Mutating a minibinder against TPD1 protein homolog 1

The target was TPD1 protein homolog 1 from Arabidopsis thaliana.

Target sequence: NDFEGSNDRRSIALKARSFVSINENRTALSRKLLLSPDIGDGTNRIGQDCSKDDIVLFQGSTNPLPSGVPSYTVEIFNSCVSDCNIAEIHVSCGWFSSVRLVNPRVFRRLDYDDCLVNDGQPLGPGQSLSFQYANSFSYPLSVASVSCF

Starting minibinder sequence: NEERVKKDMVKFDALVDEVFEIIVNNLEEAGQALADLKAAILELPNSNLKIIYSSQLADLMEMYAQAQ

Computed backbone of the complex, before any changes:
């Protein structure tokens, strides 16, 4: 019932400057520069406000379950610097499954190769969420589509 | 076969999601929802799916216990 994606839950100590990305070891600006559109290249379609490339997905191993099953942490981050709320984030996930329950409001498979992030709700600039899953192998996860607002 | 396993995965993901929402939004119906989910899992023909969803059911049951 507290599985809202890690953002607000992460900080009881009022580090909640209205931008929310305080304890991610990276700033939204730093991510923006790393993922910013190339000059004249059109990666984010020159002149476009936002695209799926603004959503950055990281995955890494973490402590296994007590049963010994491998576990993985996924972090999904909106790297926009300003004014792009990104919703309806769909992730290509194959036949994603997890021995550990993943909060379905955070991440759930709708059908083959189509997983929904944040129940379709927007992530604002600099916001992130994370979840853990467990399986004998990790899944290749990539952002498939988004809706920009 | 693989097609049956895929259909069962889609179905049971939806059932788990539904039970999750019942625990969050309508706790007085959650006990029956959990029992119904358990019964459905026990009828799964694929043993790996049965293991996966039984593990998820245990997590849901823990969630339910903490909510009461």
């Amino acid at each position: 019932n507290d599985f809202e994606g890690s953002n607000d839950r992460r900080s009881i100590a009022l580090k909640a400057r209205s931008f929310v990305s305080i304890n991610e070891n990276r700033t939204a600006l730093s991510r923006k520069l790393l993922l910013s559109p190339d000059i004249g290249d059109g990666t984010n379609r020159i002149g476009q406000d936002c695209s799926k490339d603004d959503i950055v997905l990281f995955q890494g191993s973490t402590n296994p379950l007590p049963s010994g099953v491998p576990s993985y942490t996924v972090e999904i981050f909106n790297s926009c610097v300003s004014d792009c709320n990104i919703a309806e984030i769909h992730v290509s996930c194959g036949w994603f499954s997890s021995v550990r329950l993943v909060n379905p409001r955070v991440f759930r498979r709708l059908d083959y190769d189509d997983c929904l992030v944040n129940d379709g709700q927007p992530l604002g600039p600099g916001q992130s969420l994370s979840f853990q899953y467990a399986n004998s192998f990790s899944y290749p996860l990539s952002v498939a589509s988004v809706s920009c607002f | 076969n693989e097609e049956r396993v895929k259909k069962d995965m889609v179905k049971f993901d939806a059932l788990v999601d539904e039970v999750f929402e019942i625990i969050v939004n309508n706790l007085e119906e959650a006990g029956q929802a959990l029992a119904d989910l358990k019964a459905a899992i026990l009828e799964l023909p694929n043993s790996n799916l049965k293991i996966i969803y039984s593990s998820q059911l245990a997590d849901l049951m823990e969630m339910y216990a903490q909510a009461q």

All structures and binding outcomes here were predicted by computation, and none was measured.

The F20T/I52L mutant was expected to bind the target far less avidly than the starting design, which served as the first parent sequence. Phe20, in the binder's first helix, had rested against the target's Asn103, Pro104 and Arg105, while Ile52, in the third helix, only grazed target residues Ser97 to Val99. The mutant could not be placed reliably on the target. Losing the broad aromatic ring was a plausible cause, although the two mutations were not tested separately.

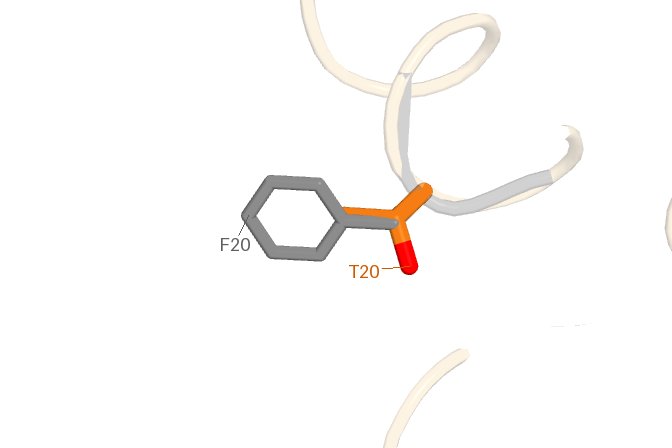
F20T, with the old binder overlaid on the new pose, the old side chain gray and the new one orange; target residues, blue in these close-ups, were too distant to draw here. The close-ups each come from a single predicted structure, whose polar contacts are dashed; the text counts only contacts that most of the models share.

Our model suggested that D13S/F20Y enhanced recognition of the target. In the first helix, Ser13 gave up the salt bridge that Asp13 had made to the target's Arg109. Tyr20 kept the ring's contacts with the target loop from Asn103 to Arg105 and added a hydrogen bond to Asn103. The binder's Asp17 and Gln56 also settled against the target's Arg108 and Leu101, respectively. Either mutation could have supplied the gain, and both entered the parent sequence.

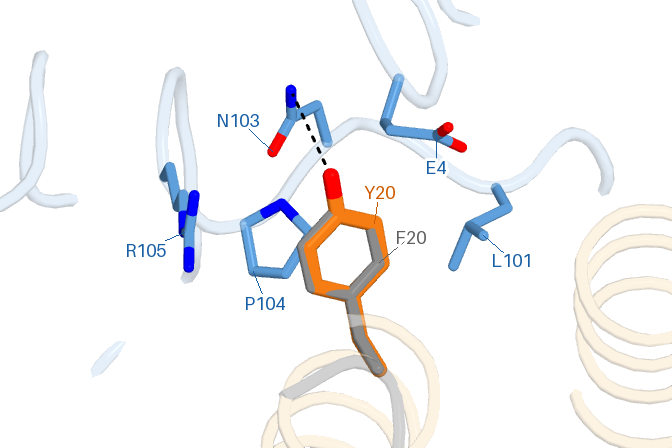
F20Y beside target residues Leu101, Asn103, Pro104 and Arg105.

The binder carrying M9W/Q56Y fell far short of the parent sequence in predicted binding. Met9, in the first helix, had touched the target's Trp95 and Arg109 and made a backbone hydrogen bond to Arg109. Gln56, in the third helix, had hydrogen-bonded to the target backbone at Ser98 and leaned on Leu101. Large aromatic side chains may have crowded either site, but no dependable complex emerged to show whether they did.

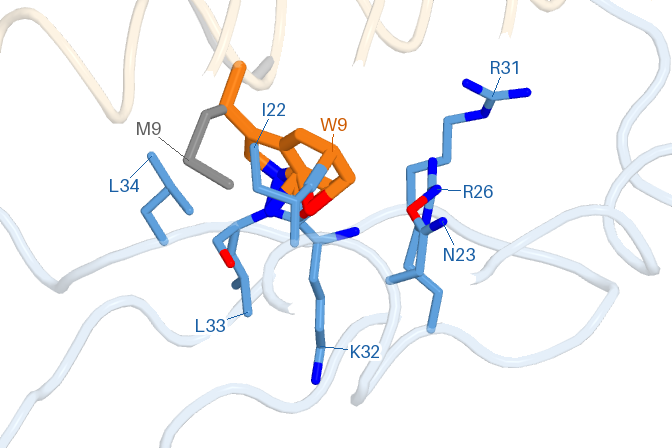
M9W, with the old binder overlaid on the new pose, near target residues including Ile22, Arg26 and Leu33.

When M9L was introduced alone, the predicted complex was far weaker. The binder had no convincing position on the target, so the fate of its contacts with Trp95 and Arg109 was unclear. Leucine is hydrophobic like methionine but branched and less flexible, and it may have fitted poorly with the way this particular parent sequence sat on the target.

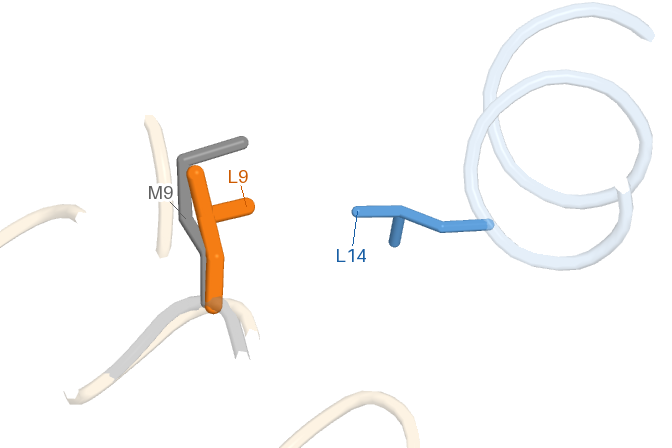
M9L and the target's Leu14, with the old binder overlaid on the new pose.

The M9I/Y20K mutant was predicted to bind much less avidly than the parent sequence, and its docking was uncertain. Isoleucine put a stiffer, branched side chain where the binder had met the target's Trp95. Lysine removed the ring that had covered the target's Pro104 and brought a positive charge to a position facing Arg105. Either change could have been costly.

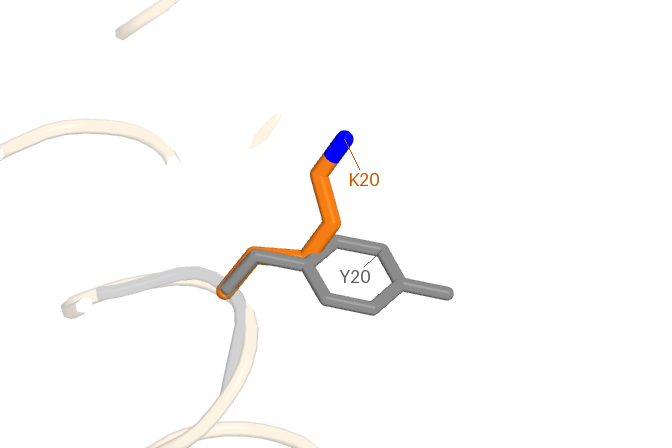
Y20K, with the old binder overlaid on the new pose and no target residue near enough to draw.

Our model suggested that Q56S severely hindered recognition of the target, leaving no trustworthy bound arrangement. Here a single mutation was responsible. Serine is polar like glutamine, but it was probably too short to reach the target's Ser98 backbone while also lying against Leu101.

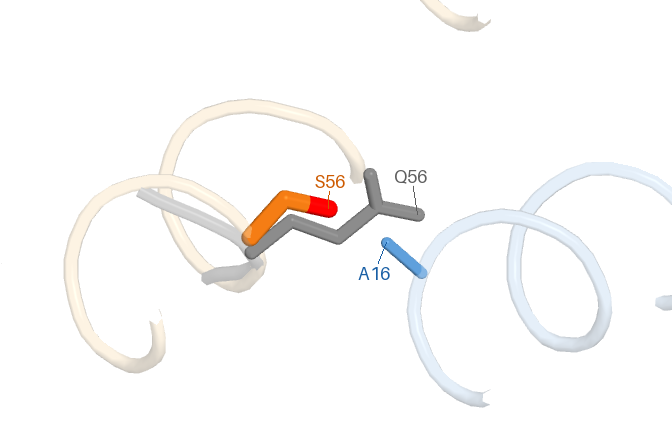
Q56S and the target's Ala16, with the old binder overlaid on the new pose.

With M9W/Y20M, the binder underperformed the parent sequence by a wide margin in computed binding. Tryptophan added bulk at the position facing the target's Trp95 and Arg109, while methionine offered the target's Asn103 loop a flexible chain in place of a flat ring. Both are hydrophobic, which hinted that shape mattered too, but the modelled complex was too uncertain to say where.

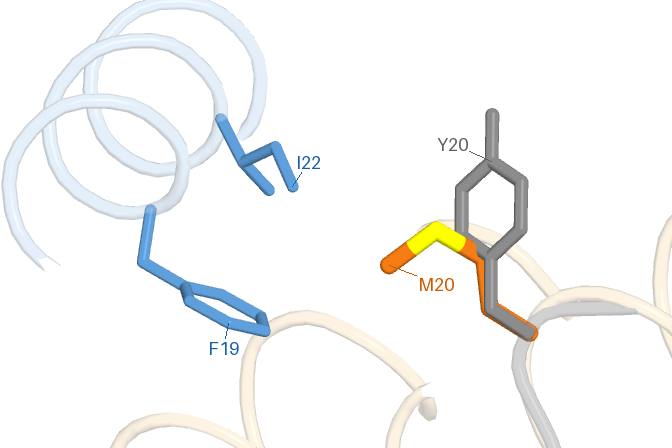
Y20M near the target's Phe19 and Ile22, with the old binder overlaid on the new pose.

When V10D/V24D was introduced into the first helix, the modelled complex was much weaker. Both aspartates formed salt bridges, Asp10 with the target's Arg109 and Asp24 with its Arg105, which Val24 had only brushed. However, position 10 lost its hydrophobic contact with the target's Trp95 and now held a negative charge near the target's Asp111. The binder's Met9 also let go of Arg109, and its Asp17 no longer packed against Arg108. The new salt bridges apparently could not pay for the repulsion and lost packing.

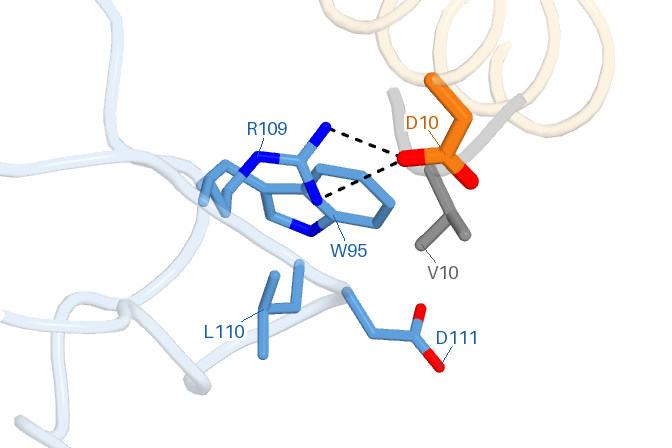
V10D among target residues Trp95, Arg109, Leu110 and Asp111.

The V10I/Y20D mutant was expected to bind far less avidly than the parent sequence and could not be docked with confidence. Isoleucine only modestly enlarged the side chain facing the target's Trp95, whereas aspartate removed the entire ring that had lain along its Asn103 loop. That made Y20D the likelier cause, though it was not tested alone.

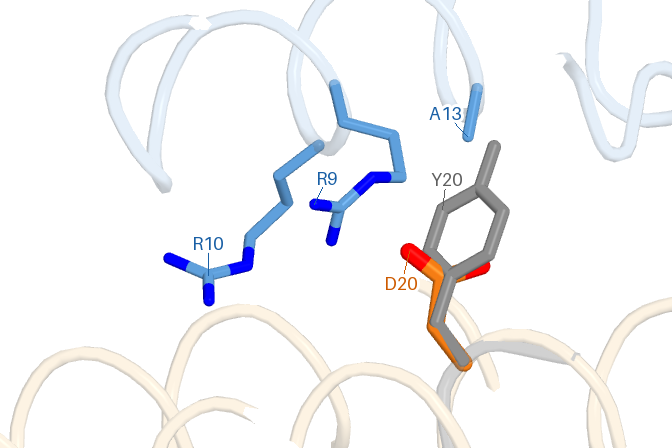
Y20D near the target's Arg9, Arg10 and Ala13, with the old binder overlaid on the new pose.

Our model suggested that S13W strongly hindered recognition of the target. Ser13 had scarcely reached the target's Arg109, while Trp13 pressed against Trp95, Arg109 and Asp111, and the binder's Ile52 gained contact with the target's Val99. In exchange, the binder's Met9 lost both its packing and its backbone hydrogen bond with Arg109, and its Val10 came away from Trp95. The large ring seemed to displace neighbours whose contacts were worth more than its own.

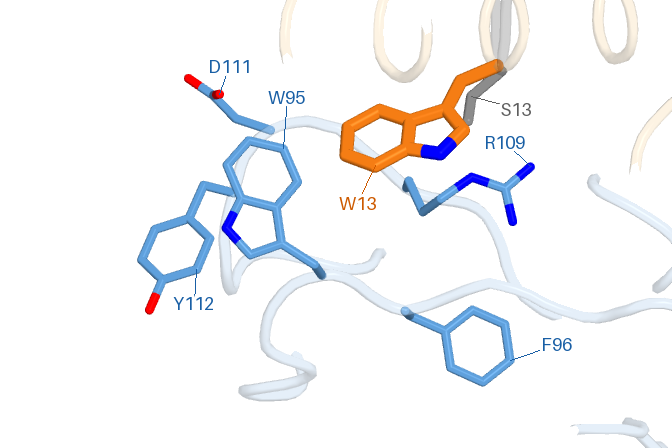
S13W among target residues Trp95, Phe96, Arg109, Asp111 and Tyr112.

The binder carrying S55G outperformed the parent sequence in predicted binding. Ser55, in the third helix, had touched the target's Val99 and hydrogen-bonded to its backbone, and glycine kept almost none of that contact. The binder shifted, however, so that its Gln56 made a backbone-to-backbone hydrogen bond with Val99 and its Ile52 met the target's Ser97, while Met9 stopped packing against Arg109. Removing the side chain may have let the two backbones approach more closely. S55G was carried forward.

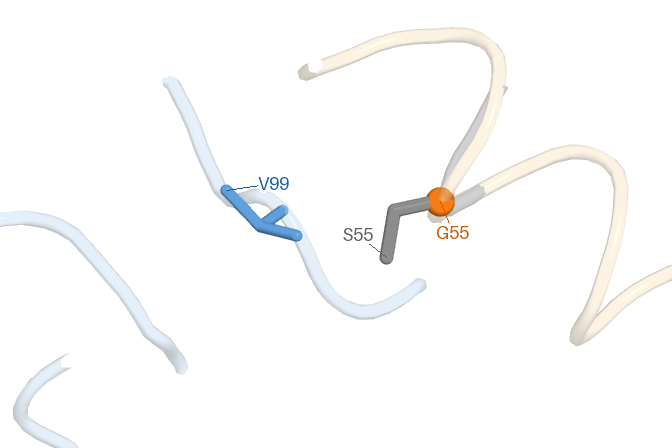
S55G beside the target's Val99, with the old binder overlaid on the new pose.

When M9L was introduced into this new parent sequence, the predicted complex was tighter, and the mutation was kept. Leu9 retained methionine's contact with the target's Trp95 and the backbone hydrogen bond to Arg109, so the contacts alone did not explain the gain, although the binder shifted again. The same mutation had fared very poorly before, and the only difference was Gly55. The fit that glycine allowed may have suited leucine better.

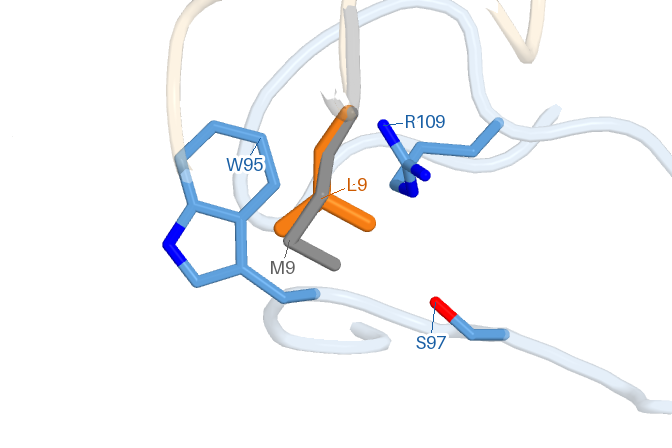
M9L beside the target's Trp95, Ser97 and Arg109, with the old binder overlaid on the new pose.

The V5D/L42D mutant was predicted to bind more avidly than the parent sequence and replaced it. Neither position 5, in the first helix, nor position 42, in the second, made lasting contact with the target before or after. The binder moved, and its Leu9 came to lie against the target's Arg109. Extra negative charge might have suited this arginine-rich site, but any effect appeared indirect and could not be assigned to either mutation.

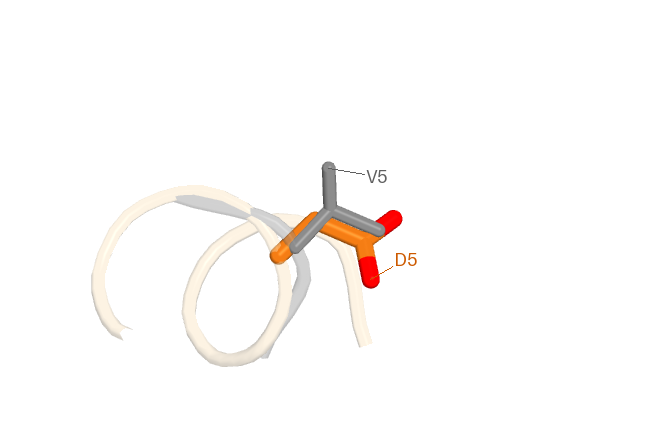
V5D, with no target residue near enough to draw.

Our model suggested that Q56V greatly hindered recognition of the target, and it gave no reliable placement for the binder. Gln56 had by now been engaging the target's Ser98, Val99 and Leu101. Valine cannot form a side-chain hydrogen bond and, like serine, is much shorter than glutamine. Together, the two results suggested that this position needed both reach and a polar tip.

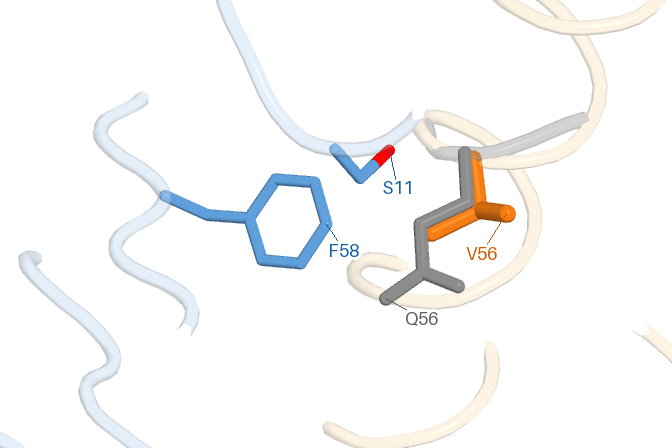
Q56V near the target's Ser11 and Phe58, with the old binder overlaid on the new pose.

The binder carrying Y20F/N26D roughly matched the parent sequence in predicted binding and was not adopted. Phe20 lost the hydrogen bond to the target's Asn103 but still covered Asn103, Pro104 and Arg105. Position 26, in a binder loop, had no stable target contact in either form. Elsewhere, the binder's Asp59 gained a salt bridge to the target's Arg17, and Leu9 lost its packing against Arg109. Unless these changes masked a loss, the ring at position 20 mattered more than its hydroxyl.

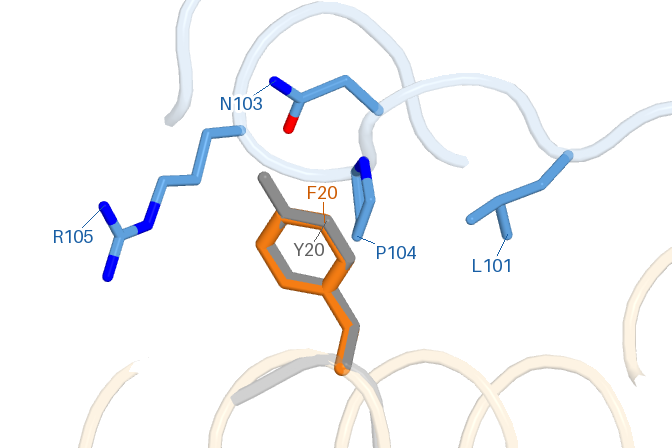
Y20F beside target residues Leu101, Asn103, Pro104 and Arg105.

When D17Q/I52T was introduced, the computed complex was slightly weaker, so the parent sequence stood. Gln17, in the first helix, still lay against the target's Pro104 and Arg108 but lacked the charge for aspartate's salt bridge to Arg108. The smaller Thr52 only skimmed the target's Ser97, where isoleucine had packed. A new salt bridge from the binder's Asp59 to the target's Arg100 may have softened these two losses.

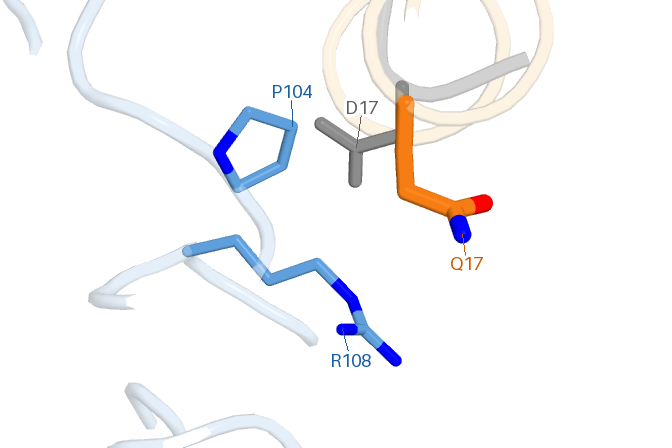
D17Q beside target residues Pro104 and Arg108.

The best design overall carried V5D/M9L/D13S/F20Y/L42D/S55G. It had a confidently modelled interface and was predicted to bind far better than the starting design.

Final minibinder sequence: NEERDKKDLVKFSALVDEVYEIIVNNLEEAGQALADLKAAIDELPNSNLKIIYSGQLADLMEMYAQAQ

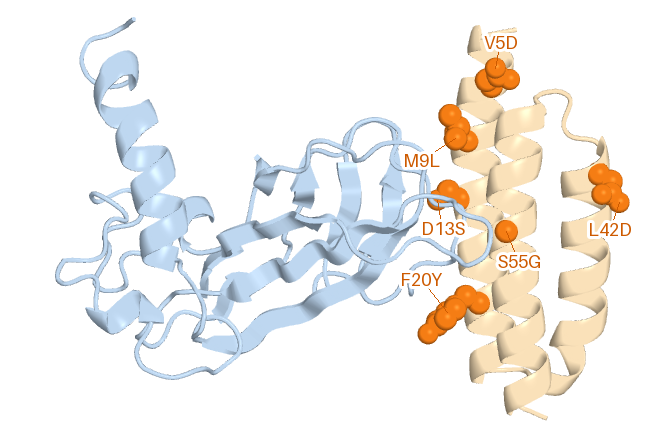
The whole final complex, with the target pale blue, the binder pale orange and the side chains that differ from the start as orange spheres.

Along the binder's first helix, the predictions favored hydrophobic side chains at positions 9 and 10, which joined Lys6 against the target's Trp95. They preferred serine to tryptophan at 13, where Ser13 ended up hydrogen-bonded to the target's Arg109 backbone. They also favored an aromatic ring at 20, over the target's Asn103 to Arg105. Every mutant without that ring fared much worse, though each carried a second mutation. The binder's acidic Asp17 and Glu21 complemented the target's Arg108 and Arg105.

Along the third helix, the predictions favored glycine at 55 and glutamine at 56, next to the target backbone at Ser98 and Val99. Around them, the binder's Ile52 met the target's Ser97, and its Asp59 and Leu60 held the target's Leu101. The modelling argued against shortening Gln56, putting a bulky ring at 13, using Leu9 without Gly55 and, less certainly, placing an acid at 10 beside the target's Asp111.